The starting design is a 74-residue minibinder that lies against bacterial dihydrofolate reductase mainly through its fourth helix, with support from its third and first. Structures and binding effects here are all computed, so they are presumably reasonable guesses, but none has been measured.

Target sequence: MSILTIVVATDQQGGIGIDNTLPWKLPEDLAHFKRLTTGHPILMGRKTFDSIGRPLPNRRNIVITRNAAWRHDGVEAVGSLEEAIALLDGAQGYVIGGAEIYRQSLALAQRLVVTEIGQTFACDAFFPAIDHAVWQETAREAHVSETSGLPYAFVTLERKA

Starting design: MVSKEEALEKLLELMKEFGISSEDRDTFEEKYFGASNTNEVFSIYVEIHGSKNPIGAYFYFSELFDYFEEAFNQ

Computed backbone of the complex, before any changes:
Amino acid sequence: MSILTIVVATDQQGGIGIDNTLPWKLPEDLAHFKRLTTGHPILMGRKTFDSIGRPLPNRRNIVITRNAAWRHDGVEAVGSLEEAIALLDGAQGYVIGGAEIYRQSLALAQRLVVTEIGQTFACDAFFPAIDHAVWQETAREAHVSETSGLPYAFVTLERKA
Amino acid sequence: MVSKEEALEKLLELMKEFGISSEDRDTFEEKYFGASNTNEVFSIYVEIHGSKNPIGAYFYFSELFDYFEEAFNQ
């Protein structure tokens, strides 16, 4: 049985970006993301893939697009999130964005790994509000960035039975 | 062993593939030699690249992170 995990970094208001940029500089989260996803399938929307520009190495790159003709070397393209989950074939899958894919996957995921950044930034894209009647926090690792002094935490939430 | 120059070369190639101008790459290279750690390299990289492809800048740096950690934490 596949486990679907959402991976996201948010500010104090649930913000995830502005003008297709990240409002913060947090290389510690970058290292965390790589450690978490390397060796596992990553699931993303086509616009997120276009923003990355090429497949991330050492991971199955699964791109969700309704364009049946869309192709890219090193990528497995599917037409829906449900098809992407079926393609996992029992492996753990990691949803890495964007906003529409996060919204769809929140109903299906068993786990959230959220980097909570302890400051508010100007954002135009947001992760959905997390309903704590549905999601239980099971782990928290609080940190402060060595260079910037930015507080952040790696938070794991699991869907309640 | 990865030298600071080898790590720089990898990142400059990545920036070129994303269409970052030779002028901006030269600016990054000048700032790079003043950096003391990976976090400073990342800050410079995102400043130059982030306004043009911020999501890509974030994810692509993750693939070179170990190169810079090795180069700066000899």

On helix 4, binder I55, Y58, F59 and S62 cover a largely hydrophobic patch made of target L22, L30, F33, I52 and L56. Binder F42 and F65 flank target P27, and binder N39 hydrogen-bonds to target T147. Around the edge, binder E17, E63 and D66 form salt bridges with target R54, R59 and K34, respectively. Each variant is made from the best design so far, the parent, and compared with it.

N39T/G56N/E63W is a predicted loss for binding. In the parent, N39 bonds to target T147, the G56 backbone bonds to target S51, and E63 pairs with target R59. The variant has no reliable placement on the target. Tryptophan cannot keep the salt bridge, but any of the mutations could be responsible.

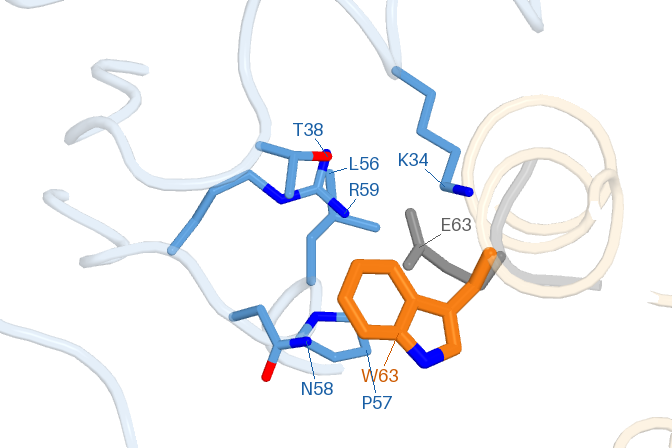
E63W near target K34, P57 and R59, with the old side chain gray, the new one orange and target residues blue. Throughout, dashed lines are the polar contacts of just the one model drawn; the discussion ignores those that don't recur across predictions.

One would expect the F42H/Y60F/D66A variant to bind more weakly than the parent, and its position is uncertain. Histidine puts a polar ring where F42 met target K25, P27 and L30. Phenylalanine lacks the hydroxyl of Y60, which bonds to the target R54 backbone, and alanine cannot pair with target K34.

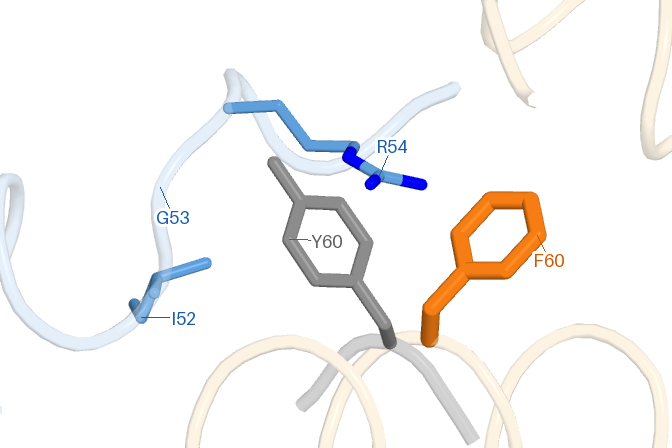
Y60F beside target I52, G53 and R54.

For F65Y, the model expects binding to hold. The ring still rests on target P27 and A31 and now also reaches E28. The hydroxyl seems to be tolerated without adding much, and the parent stays.

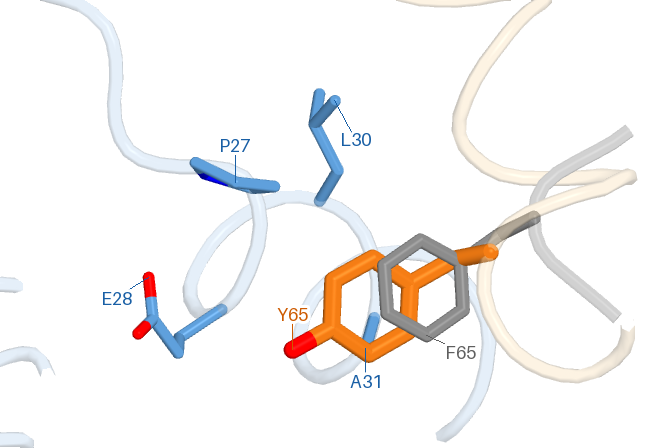
F65Y with target P27, E28, L30 and A31.

I'd call Y58Q a predicted winner for binding, and it becomes the parent. Tyrosine lay against target L22 and L30, while glutamine keeps only L30. That lost contact does not explain a gain, though a slimmer, flexible side chain may let helix 4 settle better.

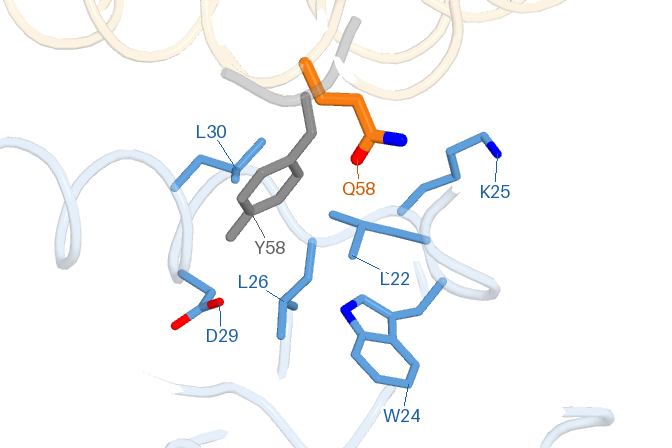
Y58Q with target L22, W24 and L30.

Here's my read on Q58R/F59L/Y60F: probably a large loss in predicted affinity. No convincing complex emerges. Arginine brings a charge next to target L30, leucine shrinks the ring that filled the space among target L30, F33, I52 and L56, and phenylalanine cannot hydrogen-bond to the target backbone at I52 and R54.

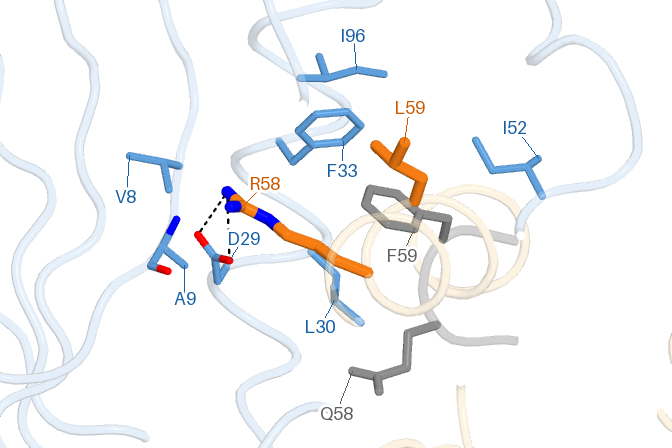
F59L and Q58R near target L30, F33 and I52.

If V46I/D66N were made, binding would be expected to suffer. The variant finds no dependable pose, although in this parent V46 only grazes target K25 and D66 only grazes target R35. Such light contacts say little about why, but lost negative charge near a basic stretch of the target may contribute.

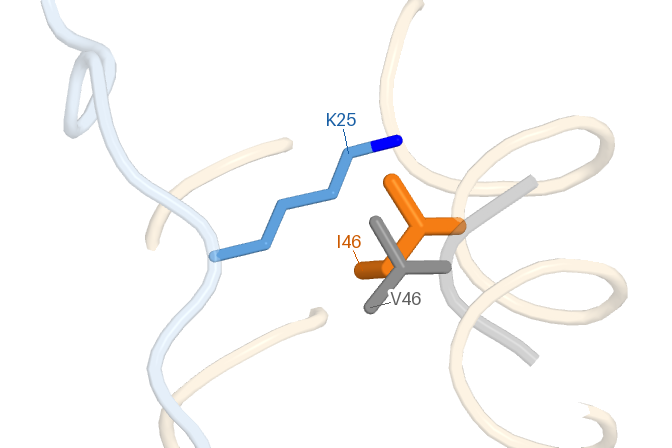
V46I beside target K25.

I55S/F65M is a computed loss for binding, with no settled placement. I55 nestled among target T21, L22, S51 and I52, and F65 covered target P27 and A31. A small polar serine and a flexible methionine plausibly fill these spots less well, though their effects cannot be separated.

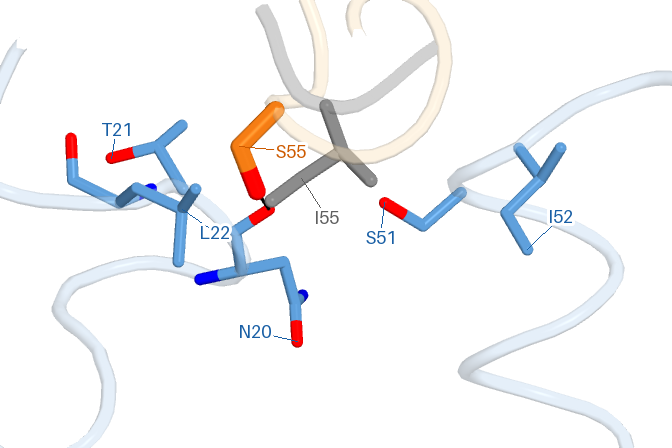
I55S among target T21, L22, S51 and I52.

The N39H/D66L variant would be expected to hold the target less tightly than the parent, and it cannot be placed with confidence. Histidine may not reproduce the hydrogen bonds from N39 to target E28 and T147. Leucine replaces an acid near target R35 with a greasy group.

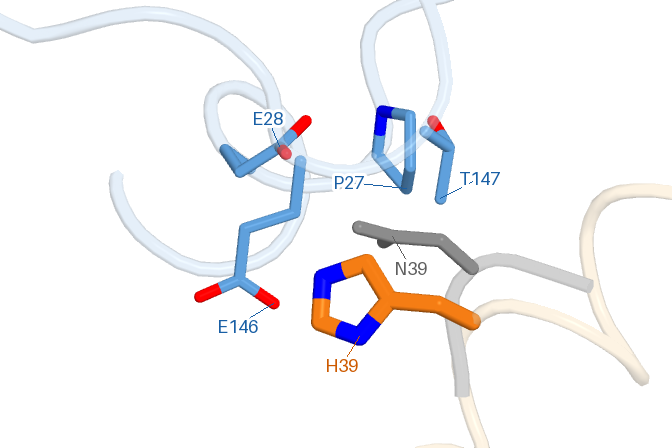
N39H near target P27, E28 and T147.

For N39R, the model expects binding to fall, and the pose is again uncertain. This mutation stands alone, so position 39 itself matters. Arginine could in principle pair with target E28, but it is probably too long for the spot where asparagine bonded to that residue and to target T147.

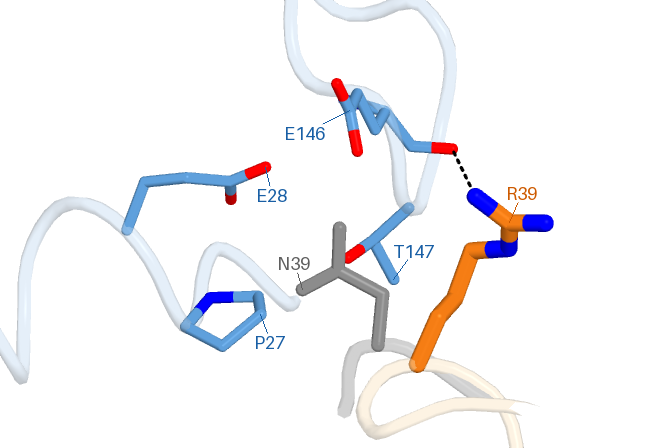
N39R near target P27, E28 and T147.

I'd call P54Q/E63W a heavy loser in predicted binding, with no credible complex. P54 only brushes target T21, but proline may help set the start of helix 4. E63 lay against target K34 and P57 and paired with R59. This second setback with E63W casts suspicion on the tryptophan without isolating it.

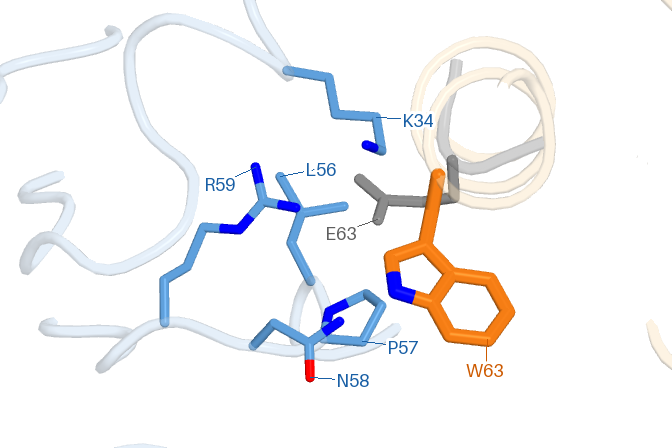
E63W with target K34, P57 and R59.

My read on I55M/F59D is a probable steep drop in computed affinity. The variant has no trustworthy pose. Methionine replaces a branched side chain against target L22 and I52, and aspartate puts a charge where F59 met target L30, F33, I52 and L56. The cost of burying that charge is the likelier cause.

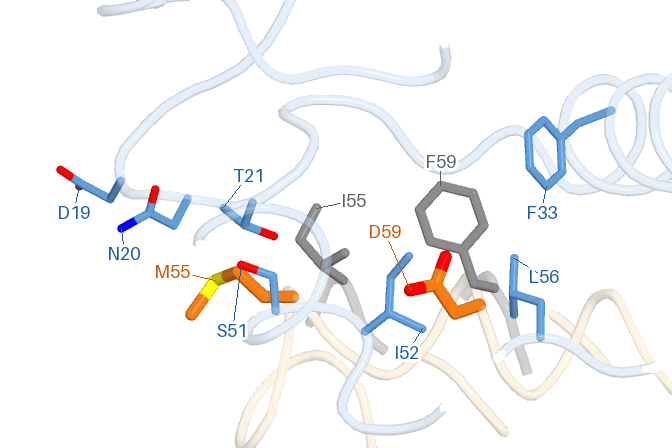
F59D and I55M laid onto the parent's pose, near target T21, F33, I52 and L56.

If D24N/F59Y/S62G were made, the prediction is that binding would improve, so all three carry forward. Binder position 24 makes no lasting contact before or after. Y59 keeps target L30, F33 and I52 but lets go of L56. Where serine pressed on target L30, G62 only skims L30, A31 and K34.

Elsewhere, binder Y60 gains contact with target P57 and a hydrogen bond to the P55 backbone, and binder E17 gains a backbone hydrogen bond with target R54. Removing the serine side chain may let the helix reseat, but no mutation can be credited alone.

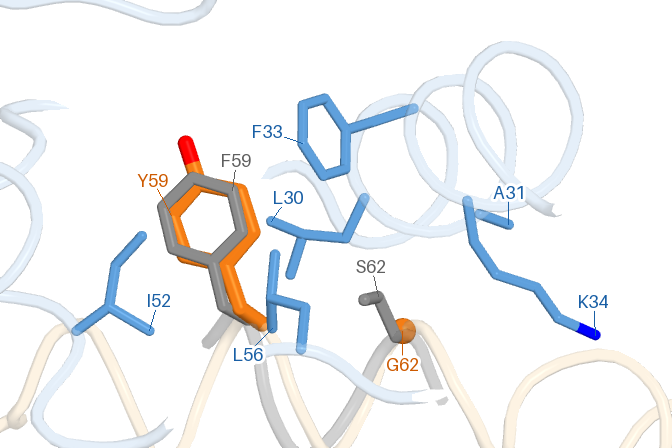
F59Y and S62G with target L30, A31, F33, K34 and I52.

E40S/E63Q/D66Q is a modelled loss for binding. Binder position 40 stays clear of the target. Q63 trades the salt bridge with target R59 for a hydrogen bond and adds a backbone bond with target K34. Q66 gives up the salt bridge D66 makes with target R35 in this parent and merely brushes K34. Neutral amides appear to be poor substitutes for acids along this basic edge.

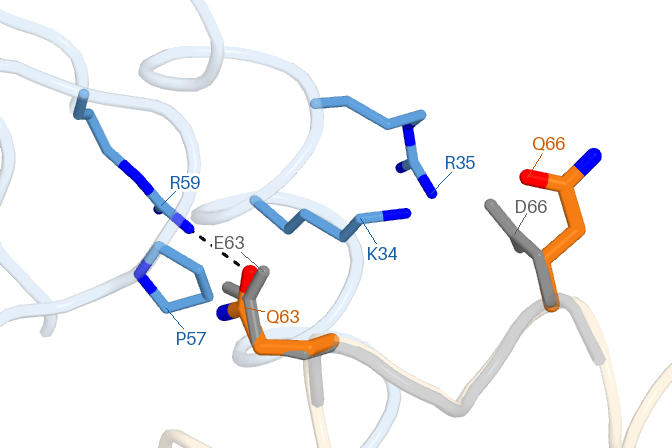
E63Q and D66Q facing target K34, R35, P57 and R59.

One would expect G56H/Y60E/F65W to bind far more weakly than the parent. H56 makes only glancing contact with the target, much as glycine did, and W65 keeps target P27, E28 and A31. E60 forms a salt bridge with target R54 but loses the tyrosine's packing on R54, L56 and P57 and its bond to the P55 backbone. Binder F42 also leaves target L30, and binder E17 loses its backbone bond with target R54. The new charge pair seemingly cannot make up for all this.

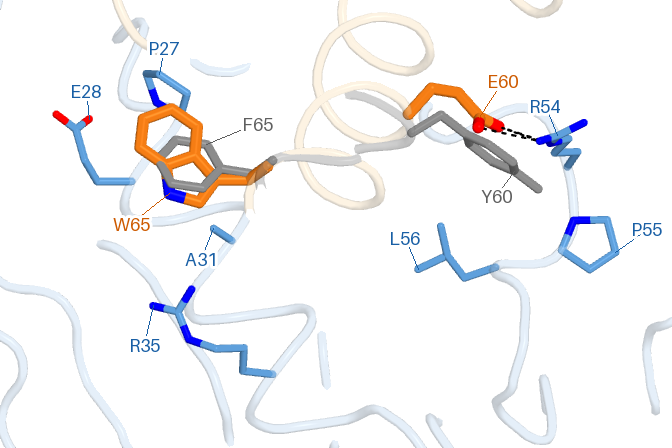
F65W and Y60E with target P27, E28, A31, R54, P55 and L56.

For I55L/F65Y, the model expects binding to rise, and this variant becomes the parent. L55 keeps target T21, L22 and S51 and adds I52, which isoleucine was not reaching in the parent. Nearby, binder N53 now bonds to the target D50 backbone and binder P54 settles on target T21. Y65 keeps target P27 and A31 but not E28. F65Y was neutral earlier, which points toward the leucine, although the background has since changed.

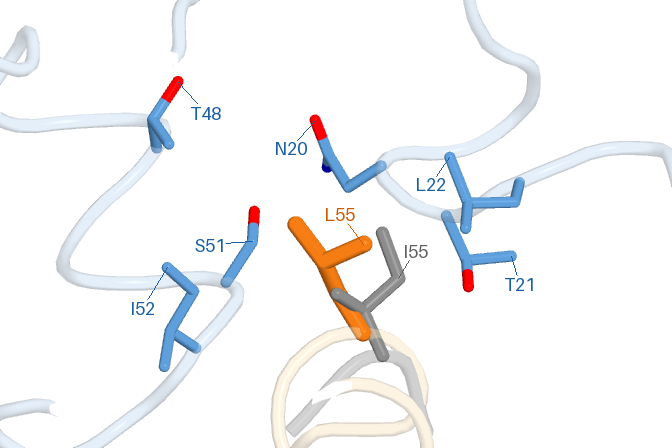
I55L among target T21, L22, S51 and I52.

I'd call G62P a major loser for predicted binding, and no reliable pose remains. Glycine sat lightly against target L30, A31 and K34. Proline adds bulk there and lacks the amide hydrogen needed in mid-helix, so it probably distorts the main binding helix.

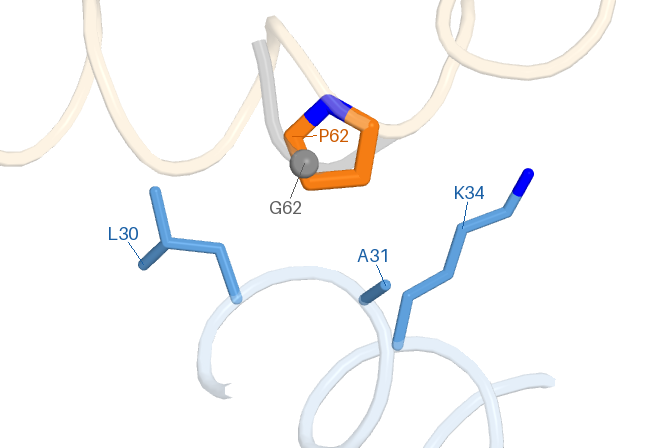
G62P beside target L30, A31 and K34.

Here's my read on L14K/F18Y/N53H: probably a gain in modelled affinity, so the set is kept. Binder position 14 has no stable contact with either side chain. F18 leaned on target R54, whereas Y18 makes a backbone hydrogen bond with it and rests on target P57. H53, like asparagine, bonds to the target D50 backbone and lies against I52 and G53.

Binder N37, Q58 and F61 gain contact with target T147, L22 and P27, respectively. Meanwhile binder E17 loses its salt bridge with target R54, N39 its bond to target E28, and V46 its contact with target K25. The benefit may come from this broad resettling.

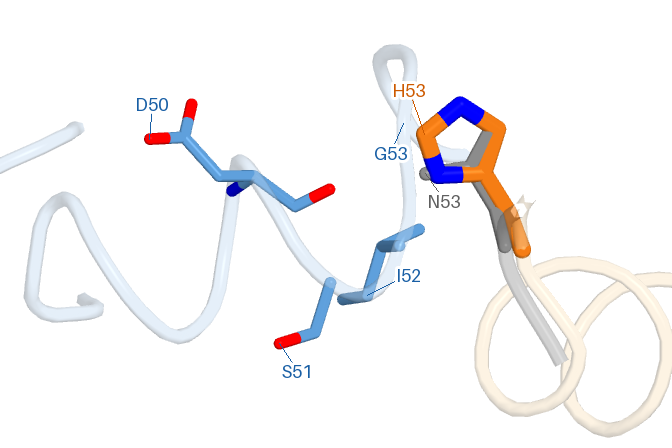
N53H with target D50, I52 and G53.

If N39D/N73K were made, binding would probably be compromised, according to the model. D39 keeps the contact with target T147 and even adds a hydrogen bond, while binder position 73 stays off the interface. The contacts do not account for the loss, though aspartate might be repelled by target E28.

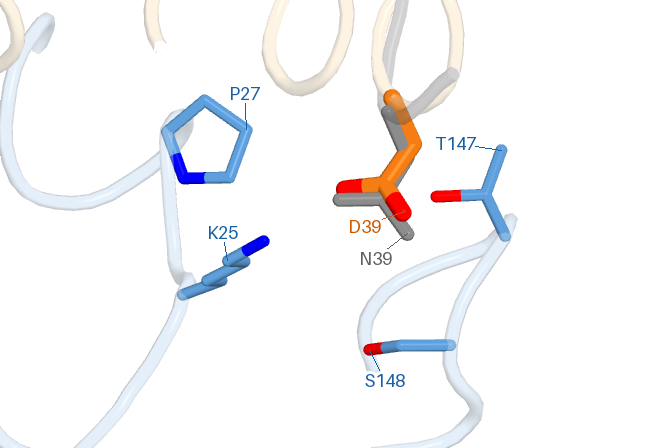
N39D near target P27, T147 and S148.

The best design overall carries L14K/F18Y/D24N/N53H/I55L/Y58Q/F59Y/S62G/F65Y. It is predicted to bind far better than the start, with a confidently modelled interface.

Final design: MVSKEEALEKLLEKMKEYGISSENRDTFEEKYFGASNTNEVFSIYVEIHGSKHPLGAQYYFGELYDYFEEAFNQ

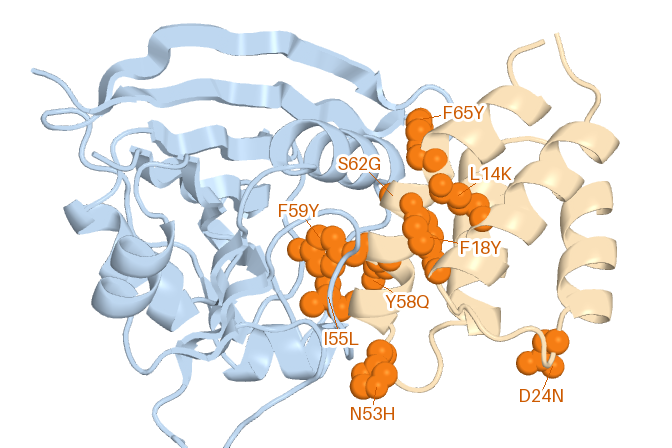
The final complex, with the target pale blue, the binder pale orange and side chains that differ from the start as orange spheres.

For this target, the predictions favor an intact helix 4 with leucine at binder position 55 against target L22 and I52, and an aromatic ring at 59 among target L30, F33, I52 and L56. Glutamine is preferred to tyrosine at 58, where it finally touches target L22 and L30 and bonds to T21. Position 62 suits a very small residue. Tyrosines at binder 18 and 60 hold the target loop from R54 to P57, binder H53 bonds to the target D50 backbone, and aromatic rings at binder 42, 61 and 65 surround target P27. At the edges, the predictions favor glutamate at 63 opposite target R59, and retaining D66 and N39.

The clearest things to avoid are proline at binder 62 and arginine at 39, each unfavorable on its own. Evidence from combined mutations also argues against a charge at 59, serine at 55, replacing Y60, and stripping the acids that face the target's basic edge.